# Sequential substitutions in an antibody Fv directed at a DUF6894 family protein

Target, DUF6894 family protein from *Novosphingobium*: MPTYYFDIYNGEAAPDLTGTELGNVQEARVMAVRFLGQVLLEKADVIERNSCWRVEVSREDRQLLFSVTLAVEDRPVS

Starting antibody Fv and first reference, with heavy (H:) and light (L:) chains each numbered sequentially: VH: QVQLVQSGSELKKPGASVKVSCKASEYISAGSFINWVKQAPGQGFEWMGWIAADLGIRTYAQGFTGRFVFSLDTSVSTAYLQISSLKAEDTATYYCANQEFTIIDYWGQGTTVTVSS VL: DVVMTQTPPSLPVNPGEPASISCRSSQSLLAIYGDNPLHWYLQKPGQSPQLLIYKASNRASGVPDRFSGSGSGTDFTLKISWVEAEDVGVYFCSQGLTFRTTFGGGTKLEIK

Computed backbone of the complex, before any changes:
Amino acid sequence: MPTYYFDIYNGEAAPDLTGTELGNVQEARVMAVRFLGQVLLEKADVIERNSCWRVEVSREDRQLLFSVTLAVEDRPVS
Amino acid sequence: QVQLVQSGSELKKPGASVKVSCKASEYISAGSFINWVKQAPGQGFEWMGWIAADLGIRTYAQGFTGRFVFSLDTSVSTAYLQISSLKAEDTATYYCANQEFTIIDYWGQGTTVTVSS
Amino acid sequence: DVVMTQTPPSLPVNPGEPASISCRSSQSLLAIYGDNPLHWYLQKPGQSPQLLIYKASNRASGVPDRFSGSGSGTDFTLKISWVEAEDVGVYFCSQGLTFRTTFGGGTKLEIK
Repeated sequence: MPTYYFDIYNGEAAPDLTGTELGNVQEARVMAVRFLGQVLLEKADVIERNSCWRVEVSREDRQLLFSVTLAVEDRPVS
Repeated sequence: QVQLVQSGSELKKPGASVKVSCKASEYISAGSFINWVKQAPGQGFEWMGWIAADLGIRTYAQGFTGRFVFSLDTSVSTAYLQISSLKAEDTATYYCANQEFTIIDYWGQGTTVTVSS
Repeated sequence: DVVMTQTPPSLPVNPGEPASISCRSSQSLLAIYGDNPLHWYLQKPGQSPQLLIYKASNRASGVPDRFSGSGSGTDFTLKISWVEAEDVGVYFCSQGLTFRTTFGGGTKLEIK
């Protein structure tokens, strides 16, 4: 089974050094969405200070397969 | 909040299988990960992985990708760890533990599996 | 894997004295979540682990204020400002940076 890596970004990077063996890329996509969902539930009160959260998914070759992004963009008030 | 009650200790011979249960006192939250953690006699903790409660997706740590299977029966709020082809090195106490976000907050009481010829 | 190096492995102390335990991670746990996913546990003799400190510095419910956590990035410290007999056990740190956990090797705290 391929190993997938889930690197998490919010300005800074948290590289995934562990990896997860999954059966296919669809499971990896669901997992990436799940991780961002956990961030949303935990950090709802501060997430507007961070404009972008991203999970980048790769396999053993570390080539990006896809990313899932959570963005909150405030409208300027001038 | 959630209490996790594990099945009783087991004595097994090499080559046998064991299935450890971990029953939650309430239904398991959709956002939870149910972790399994190994503690060999006199040793520290070794994270084995988790099962995502809402999706059934399983993550296994390196070294636990072969003979170890996590499962969840939501109808009885019970997680299971199955270990096949038991080896002497599998002798340990196995904990289930609830994880919310990055935090493992509640642990079962542990199940000791002893593998001896 | 993120390796958690915990020191000391054994910590004998007299009652009423302070104690300090260190964890160092092989990878920065820099707070992409606005905090560090570094947690501390106590396993008292014959018991399962209990959460003491979460996110480096937050005491879990019911944990006395003589326990405190500090640190960021790669270096973290658990301090007990005065040790009581009930504090005996093995202390573990953990990291959860990508929702996957690794543990420190543990520190056995004993009363001299």

All structures and binding effects described here were computed from modelled interfaces; none was measured.

Variant 1. After H:Phe33→Ser + H:Ala52→Tyr, the binder was predicted to bind far more loosely, and the reference was retained. H:Phe33, in CDR-H1, had packed against target Gln38 on a helix, while H:Ala52, in CDR-H2, had only grazed target Arg34. The variant's model was too uncertain to show what either new side chain did. Loss of the large aromatic surface at H:33 may have contributed, but the two effects could not be separated.

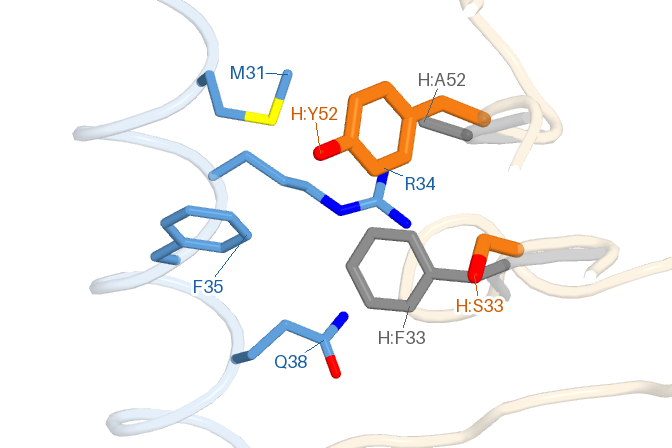
H:Phe33→Ser + H:Ala52→Tyr near target Met31, Arg34, Phe35 and Gln38, with the old side chains in gray, the new ones in orange and the target in blue. In every panel, a dashed line is a polar contact in that particular model; a bond that most other predictions lack is treated as absent in the text.

Variant 2. The substitution L:Ile32→Thr was predicted to destabilize the complex with the target, and the reference stood. In CDR-L1, L:Ile32 had been buried against target Ile8, Glu12, Ala13, Ala14 and Trp53. No dependable placement was obtained for the threonine. Its smaller, more polar side chain was probably a poorer match for this largely nonpolar pocket.

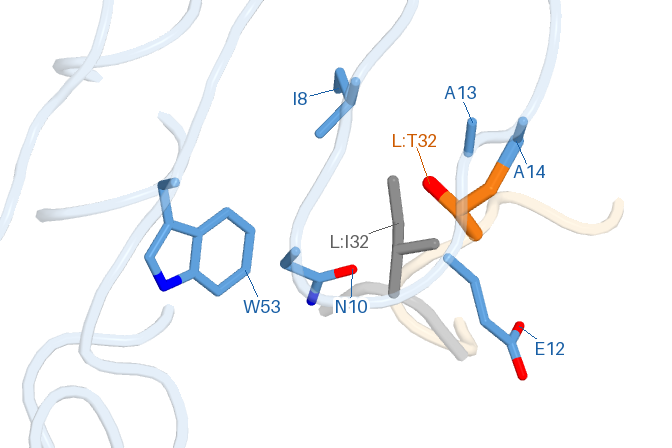
L:Ile32→Thr near target Ile8, Asn10, Glu12, Ala13, Ala14 and Trp53.

Variant 3. In this binder, L:Phe99→Leu was predicted to reduce binding greatly, so the reference was kept. L:Phe99, in CDR-L3, had packed on target Ile8, Phe35 and Gln38, where a strand and a helix meet the light chain. The new leucine could not be positioned with confidence. Leucine is also nonpolar, so the loss may have come from its smaller size and missing aromatic ring.

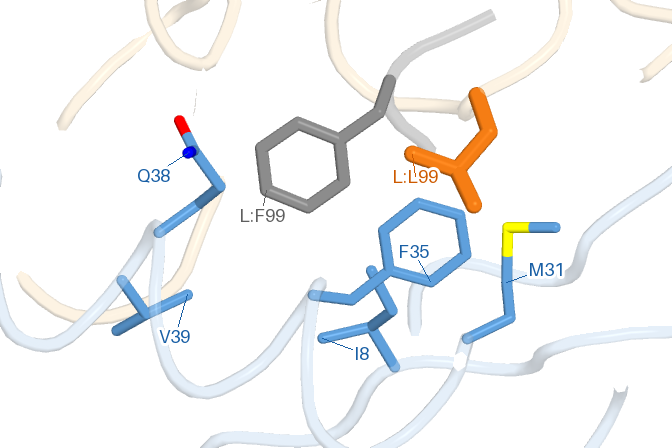
L:Phe99→Leu near target Ile8, Met31, Phe35, Gln38 and Val39.

Variant 4. In silico, the affinity of the L:Asp35→Ser + L:Arg100→Leu variant declined sharply relative to the reference, which was not replaced. L:Asp35, in CDR-L1, had formed a salt bridge with target Lys43. L:Arg100, in CDR-L3, had paired with target Asp16, hydrogen-bonded to Thr20 and packed on Thr18 and Phe35. The new contacts were unresolved. Both substitutions removed a charge that had faced an opposite one, a plausible cause, although their shares were unknown.

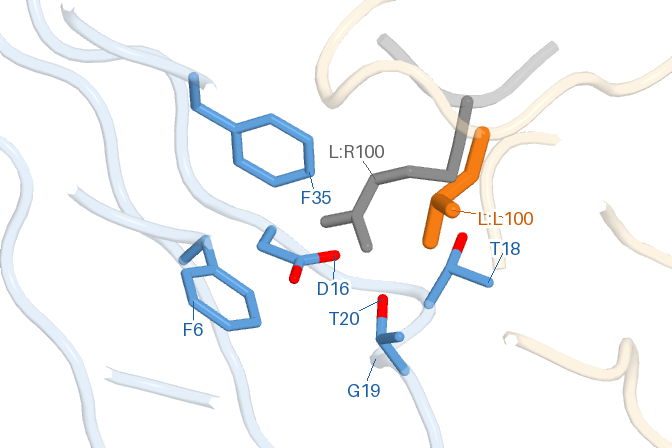
L:Arg100→Leu, from the paired variant, near target Phe6, Asp16, Thr18, Gly19, Thr20 and Phe35.

Variant 5. After L:Lys55→Arg, the binder was predicted to bind more loosely, and the reference was retained. L:Lys55, in CDR-L2, had formed a salt bridge with target Glu42 while lying close to the like-charged Lys43. The model did not settle where the arginine went. Because the positive charge was conserved, charge alone did not account for the result; arginine's bulkier head group may have fitted less well.

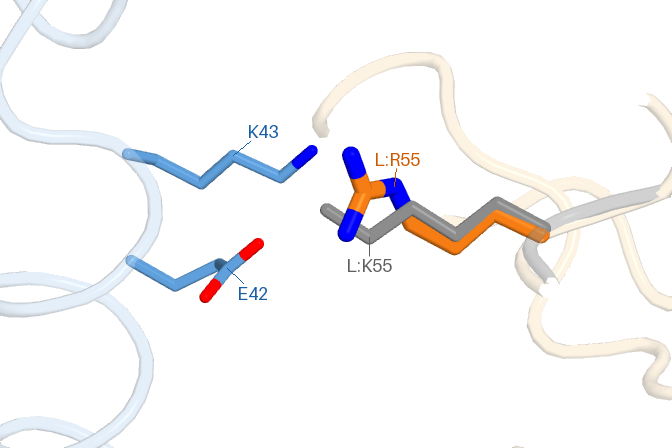
L:Lys55→Arg near target Glu42 and Lys43.

Variant 6. The paired substitution H:Ser32→Arg + L:Thr98→Ala was predicted to destabilize the complex strongly, and the reference stood. The backbone of H:Ser32, in CDR-H1, had hydrogen-bonded to target Arg34, and L:Thr98, in CDR-L3, had packed on target Asp16. Neither replacement was reliably placed. A new positive charge near target Arg34 may have been repelled, but the effect of the alanine was not isolated.

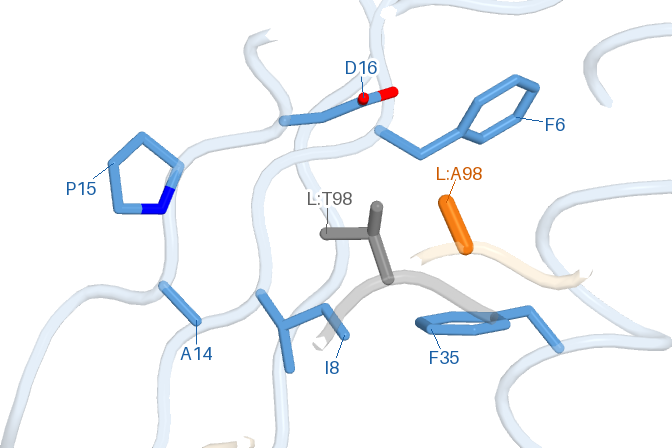
L:Thr98→Ala, from the paired variant, near target Phe6, Ile8, Ala14, Pro15, Asp16 and Phe35.

Variant 7. In this binder, H:Asp54→Tyr + L:Ile32→Lys was predicted to reduce binding greatly, leaving the reference in place. H:Asp54, in CDR-H2, had formed a salt bridge with target Arg34; L:Ile32 had filled the pocket around target Ile8, Ala13, Ala14 and Trp53. The replacement contacts could not be read from the model. Charge was probably misplaced at both sites: a negative one was lost opposite arginine, and a positive one was put into a mostly nonpolar pocket.

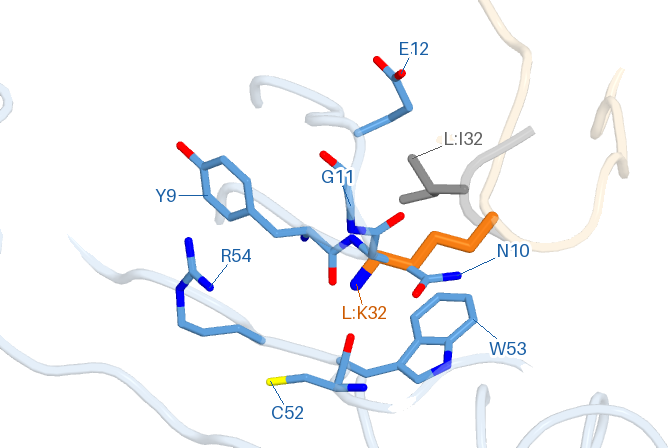
L:Ile32→Lys, from the paired variant, near target Tyr9, Asn10, Gly11, Glu12, Cys52, Trp53 and Arg54.

Variant 8. In silico, the affinity of the H:Ile57→Asn variant fell far below that of the reference, which was kept. H:Ile57, in CDR-H2, had packed on target Val30 and Met31, two nonpolar residues on a helix. The asparagine had no trustworthy position in the model. Its polar amide was likely a poor substitute for a hydrocarbon side chain against this surface.

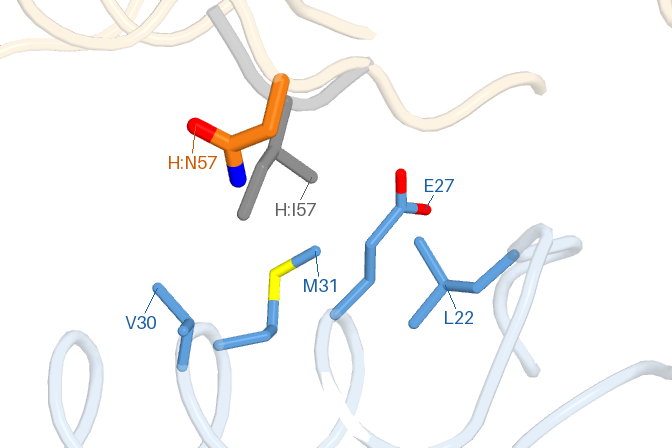
H:Ile57→Asn near target Leu22, Glu27, Val30 and Met31.

Variant 9. After L:Phe99→Tyr, the binder was predicted to bind far more loosely, and the reference was retained. The original phenylalanine had packed on target Ile8, Phe35 and Gln38. The tyrosine's own contacts remained undetermined. Tyrosine keeps the aromatic ring, so aromaticity alone was evidently not sufficient in the model; the added polar hydroxyl may have been poorly accommodated.

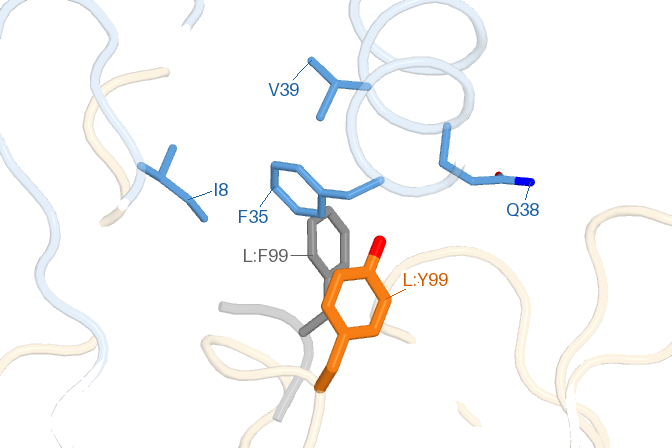
L:Phe99→Tyr near target Ile8, Phe35, Gln38 and Val39.

Variant 10. The paired substitution H:Ala53→Val + H:Phe101→Leu was predicted to destabilize the complex strongly, and the reference stood. H:Ala53, in CDR-H2, had only skimmed target Arg34. H:Phe101, in CDR-H3, had packed on target Gln38, Val39 and Glu42, and its backbone had hydrogen-bonded to Gln38. The variant's interface was not confidently modelled. The smaller, non-aromatic leucine may have covered less of the helix, although the valine could also have contributed.

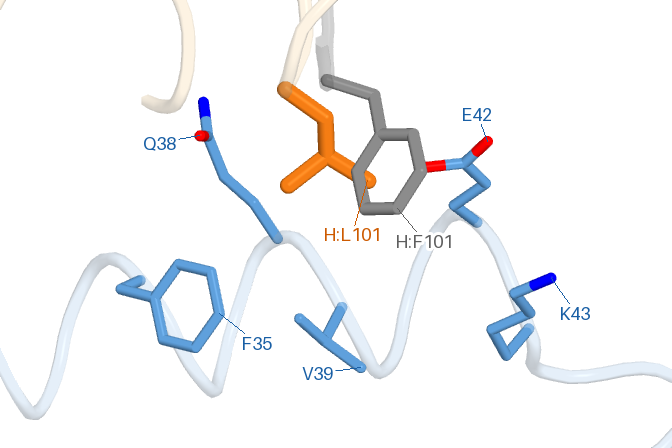
H:Phe101→Leu, from the paired variant, near target Phe35, Gln38, Val39, Glu42 and Lys43.

Variant 11. In this binder, L:Leu30→Phe + L:Thr98→Asp was predicted to reduce binding greatly, and the reference was not replaced. L:Leu30, in CDR-L1, had made only slight contact with target Glu12, whereas L:Thr98 had packed on target Asp16. Where the new side chains settled was unclear. Repulsion between the introduced aspartate and target Asp16 was a likely factor, but the pairing prevented a firm assignment.

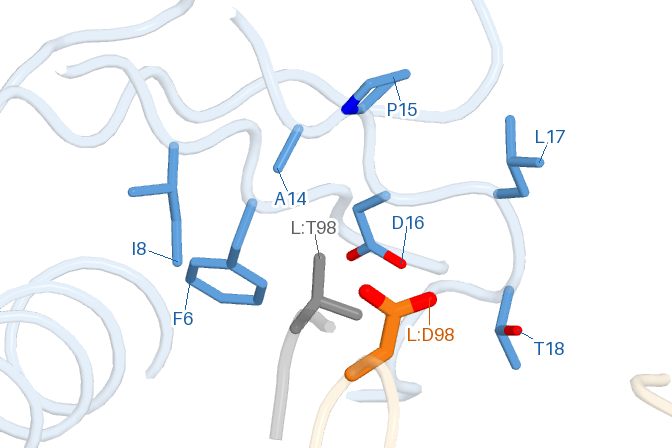
L:Thr98→Asp, from the paired variant, near target Phe6, Ile8, Ala14, Pro15, Asp16, Leu17 and Thr18.

Variant 12. In silico, the affinity of the H:Leu55→Val variant improved greatly over the reference, and the variant became the new reference. In CDR-H2, both the old leucine and the new valine packed on target Val30, so the local contact was preserved by a smaller nonpolar side chain. Elsewhere, H:Tyr60 gained packing on target Met1 and L:Arg100 gained a hydrogen bond to the backbone of Gly19, while L:Ile32 lost its packing on Glu12. These modest changes did not clearly explain so large a predicted gain.

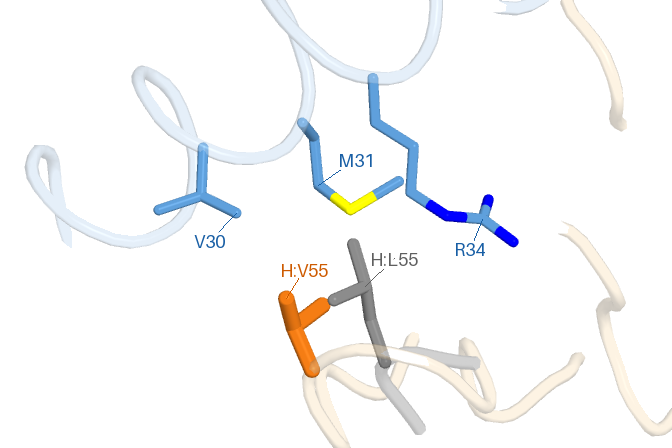
H:Leu55→Val near target Val30, Met31 and Arg34.

Variant 13. After L:Asp35→Ala + L:Thr98→Ile, the binder was predicted to bind more tightly, and this variant became the reference. L:Asp35 had paired with target Lys43 but lay close to the like-charged Glu42; the alanine made no steady target contact. L:Thr98 had merely brushed target Asp16, Thr18 and Thr20, whereas the isoleucine packed on Phe6 and Phe35. H:Phe101 also gained packing on Phe35, and L:Ile32 on Glu12 and Ala13. In exchange, H:Phe33 and H:Trp50 lost packing on Phe35, and H:Gly31 lost a backbone hydrogen bond to Gln38. The new nonpolar contact at L:98 may have helped, but the two substitutions were not tested separately.

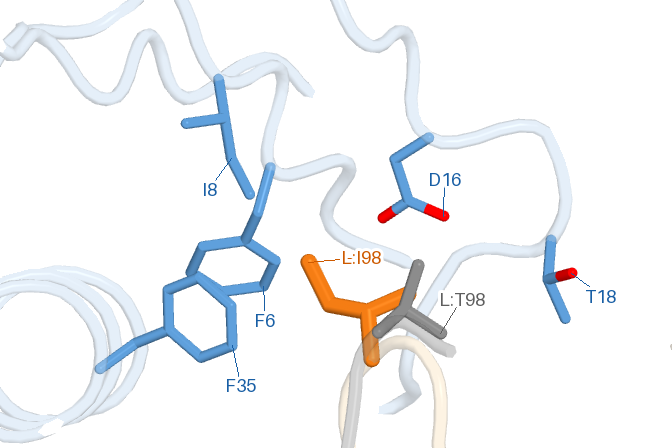
L:Thr98→Ile, from the paired variant, near target Phe6, Ile8, Asp16, Thr18 and Phe35.

Variant 14. The substitution L:Ile98→Glu was predicted to destabilize the complex strongly, and the reference stood. The isoleucine had packed on target Phe6 and Phe35. The glutamate could not be placed with confidence. A negative charge was probably ill suited to a site lined by two aromatic side chains.

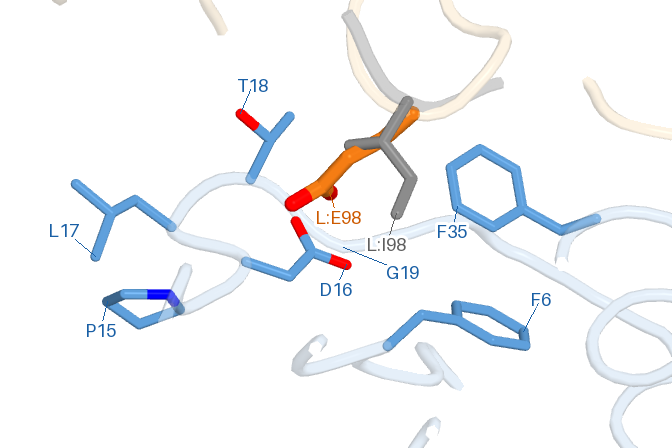
L:Ile98→Glu near target Phe6, Pro15, Asp16, Leu17, Thr18, Gly19 and Phe35.

Variant 15. In this binder, L:Ile32→Ser + L:Pro37→Leu was predicted to reduce binding, and the reference was kept. L:Ile32 had packed on target Ile8, Tyr9, Asn10, Glu12, Ala13, Ala14 and Trp53; the serine only grazed Ile8, Asn10, Ala14 and Trp53. L:Ile98 also lost its packing on Phe35. Position L:37, in CDR-L1, had no steady target contact before or after. The small, polar serine probably filled the pocket poorly, though a contribution from L:Pro37→Leu was not excluded.

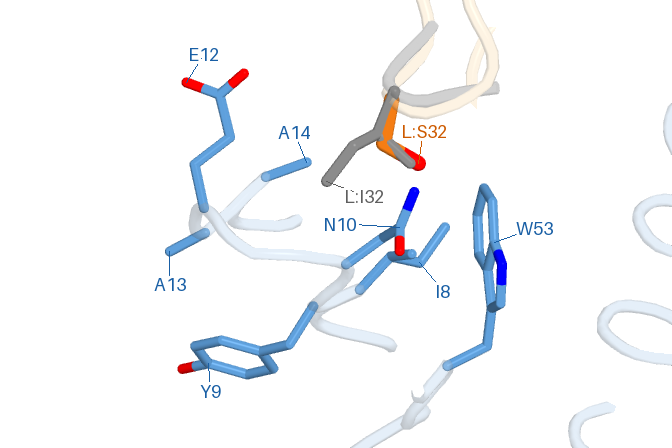
L:Ile32→Ser, from the paired variant, near target Ile8, Tyr9, Asn10, Glu12, Ala13, Ala14 and Trp53.

The overall best design was therefore variant 13, which carried H:Leu55→Val + L:Asp35→Ala + L:Thr98→Ile and was predicted to bind far more tightly than the starting antibody: VH: QVQLVQSGSELKKPGASVKVSCKASEYISAGSFINWVKQAPGQGFEWMGWIAADVGIRTYAQGFTGRFVFSLDTSVSTAYLQISSLKAEDTATYYCANQEFTIIDYWGQGTTVTVSS VL: DVVMTQTPPSLPVNPGEPASISCRSSQSLLAIYGANPLHWYLQKPGQSPQLLIYKASNRASGVPDRFSGSGSGTDFTLKISWVEAEDVGVYFCSQGLIFRTTFGGGTKLEIK

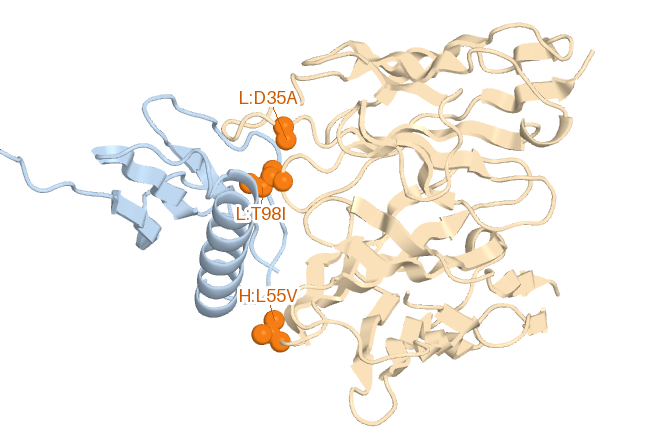
The whole final complex, with the target in pale blue, the binder in pale orange and the side chains that differ from the start shown as orange spheres.

Taken together, the predictions favored a binder that covered the target's nonpolar helix and strand surfaces with closely fitted side chains. At L:32, isoleucine suited the pocket around Ile8, Ala13, Ala14 and Trp53; threonine was disfavored alone, and lysine and serine within pairs. At L:99, phenylalanine was preferred to both leucine and tyrosine. H:57 called for a nonpolar residue against Val30 and Met31, and at H:55 valine was favored over leucine. L:98 appeared to suit isoleucine facing Phe6 and Phe35, while glutamate was clearly disfavored there.

Charge was favored where it met its opposite: H:Asp54 with Arg34, and L:Lys55 with Glu42, where even arginine was a poorer choice. The salt bridge from L:Asp35 to Lys43 appeared dispensable, since the best design lacked it. Large aromatic residues at H:33 and H:101, and arginine at L:100, were also worth keeping, although their replacements were tested only in pairs. The changes to avoid were polar or charged side chains in the nonpolar pockets and, more tentatively, added positive charge near Arg34 or negative charge near Asp16.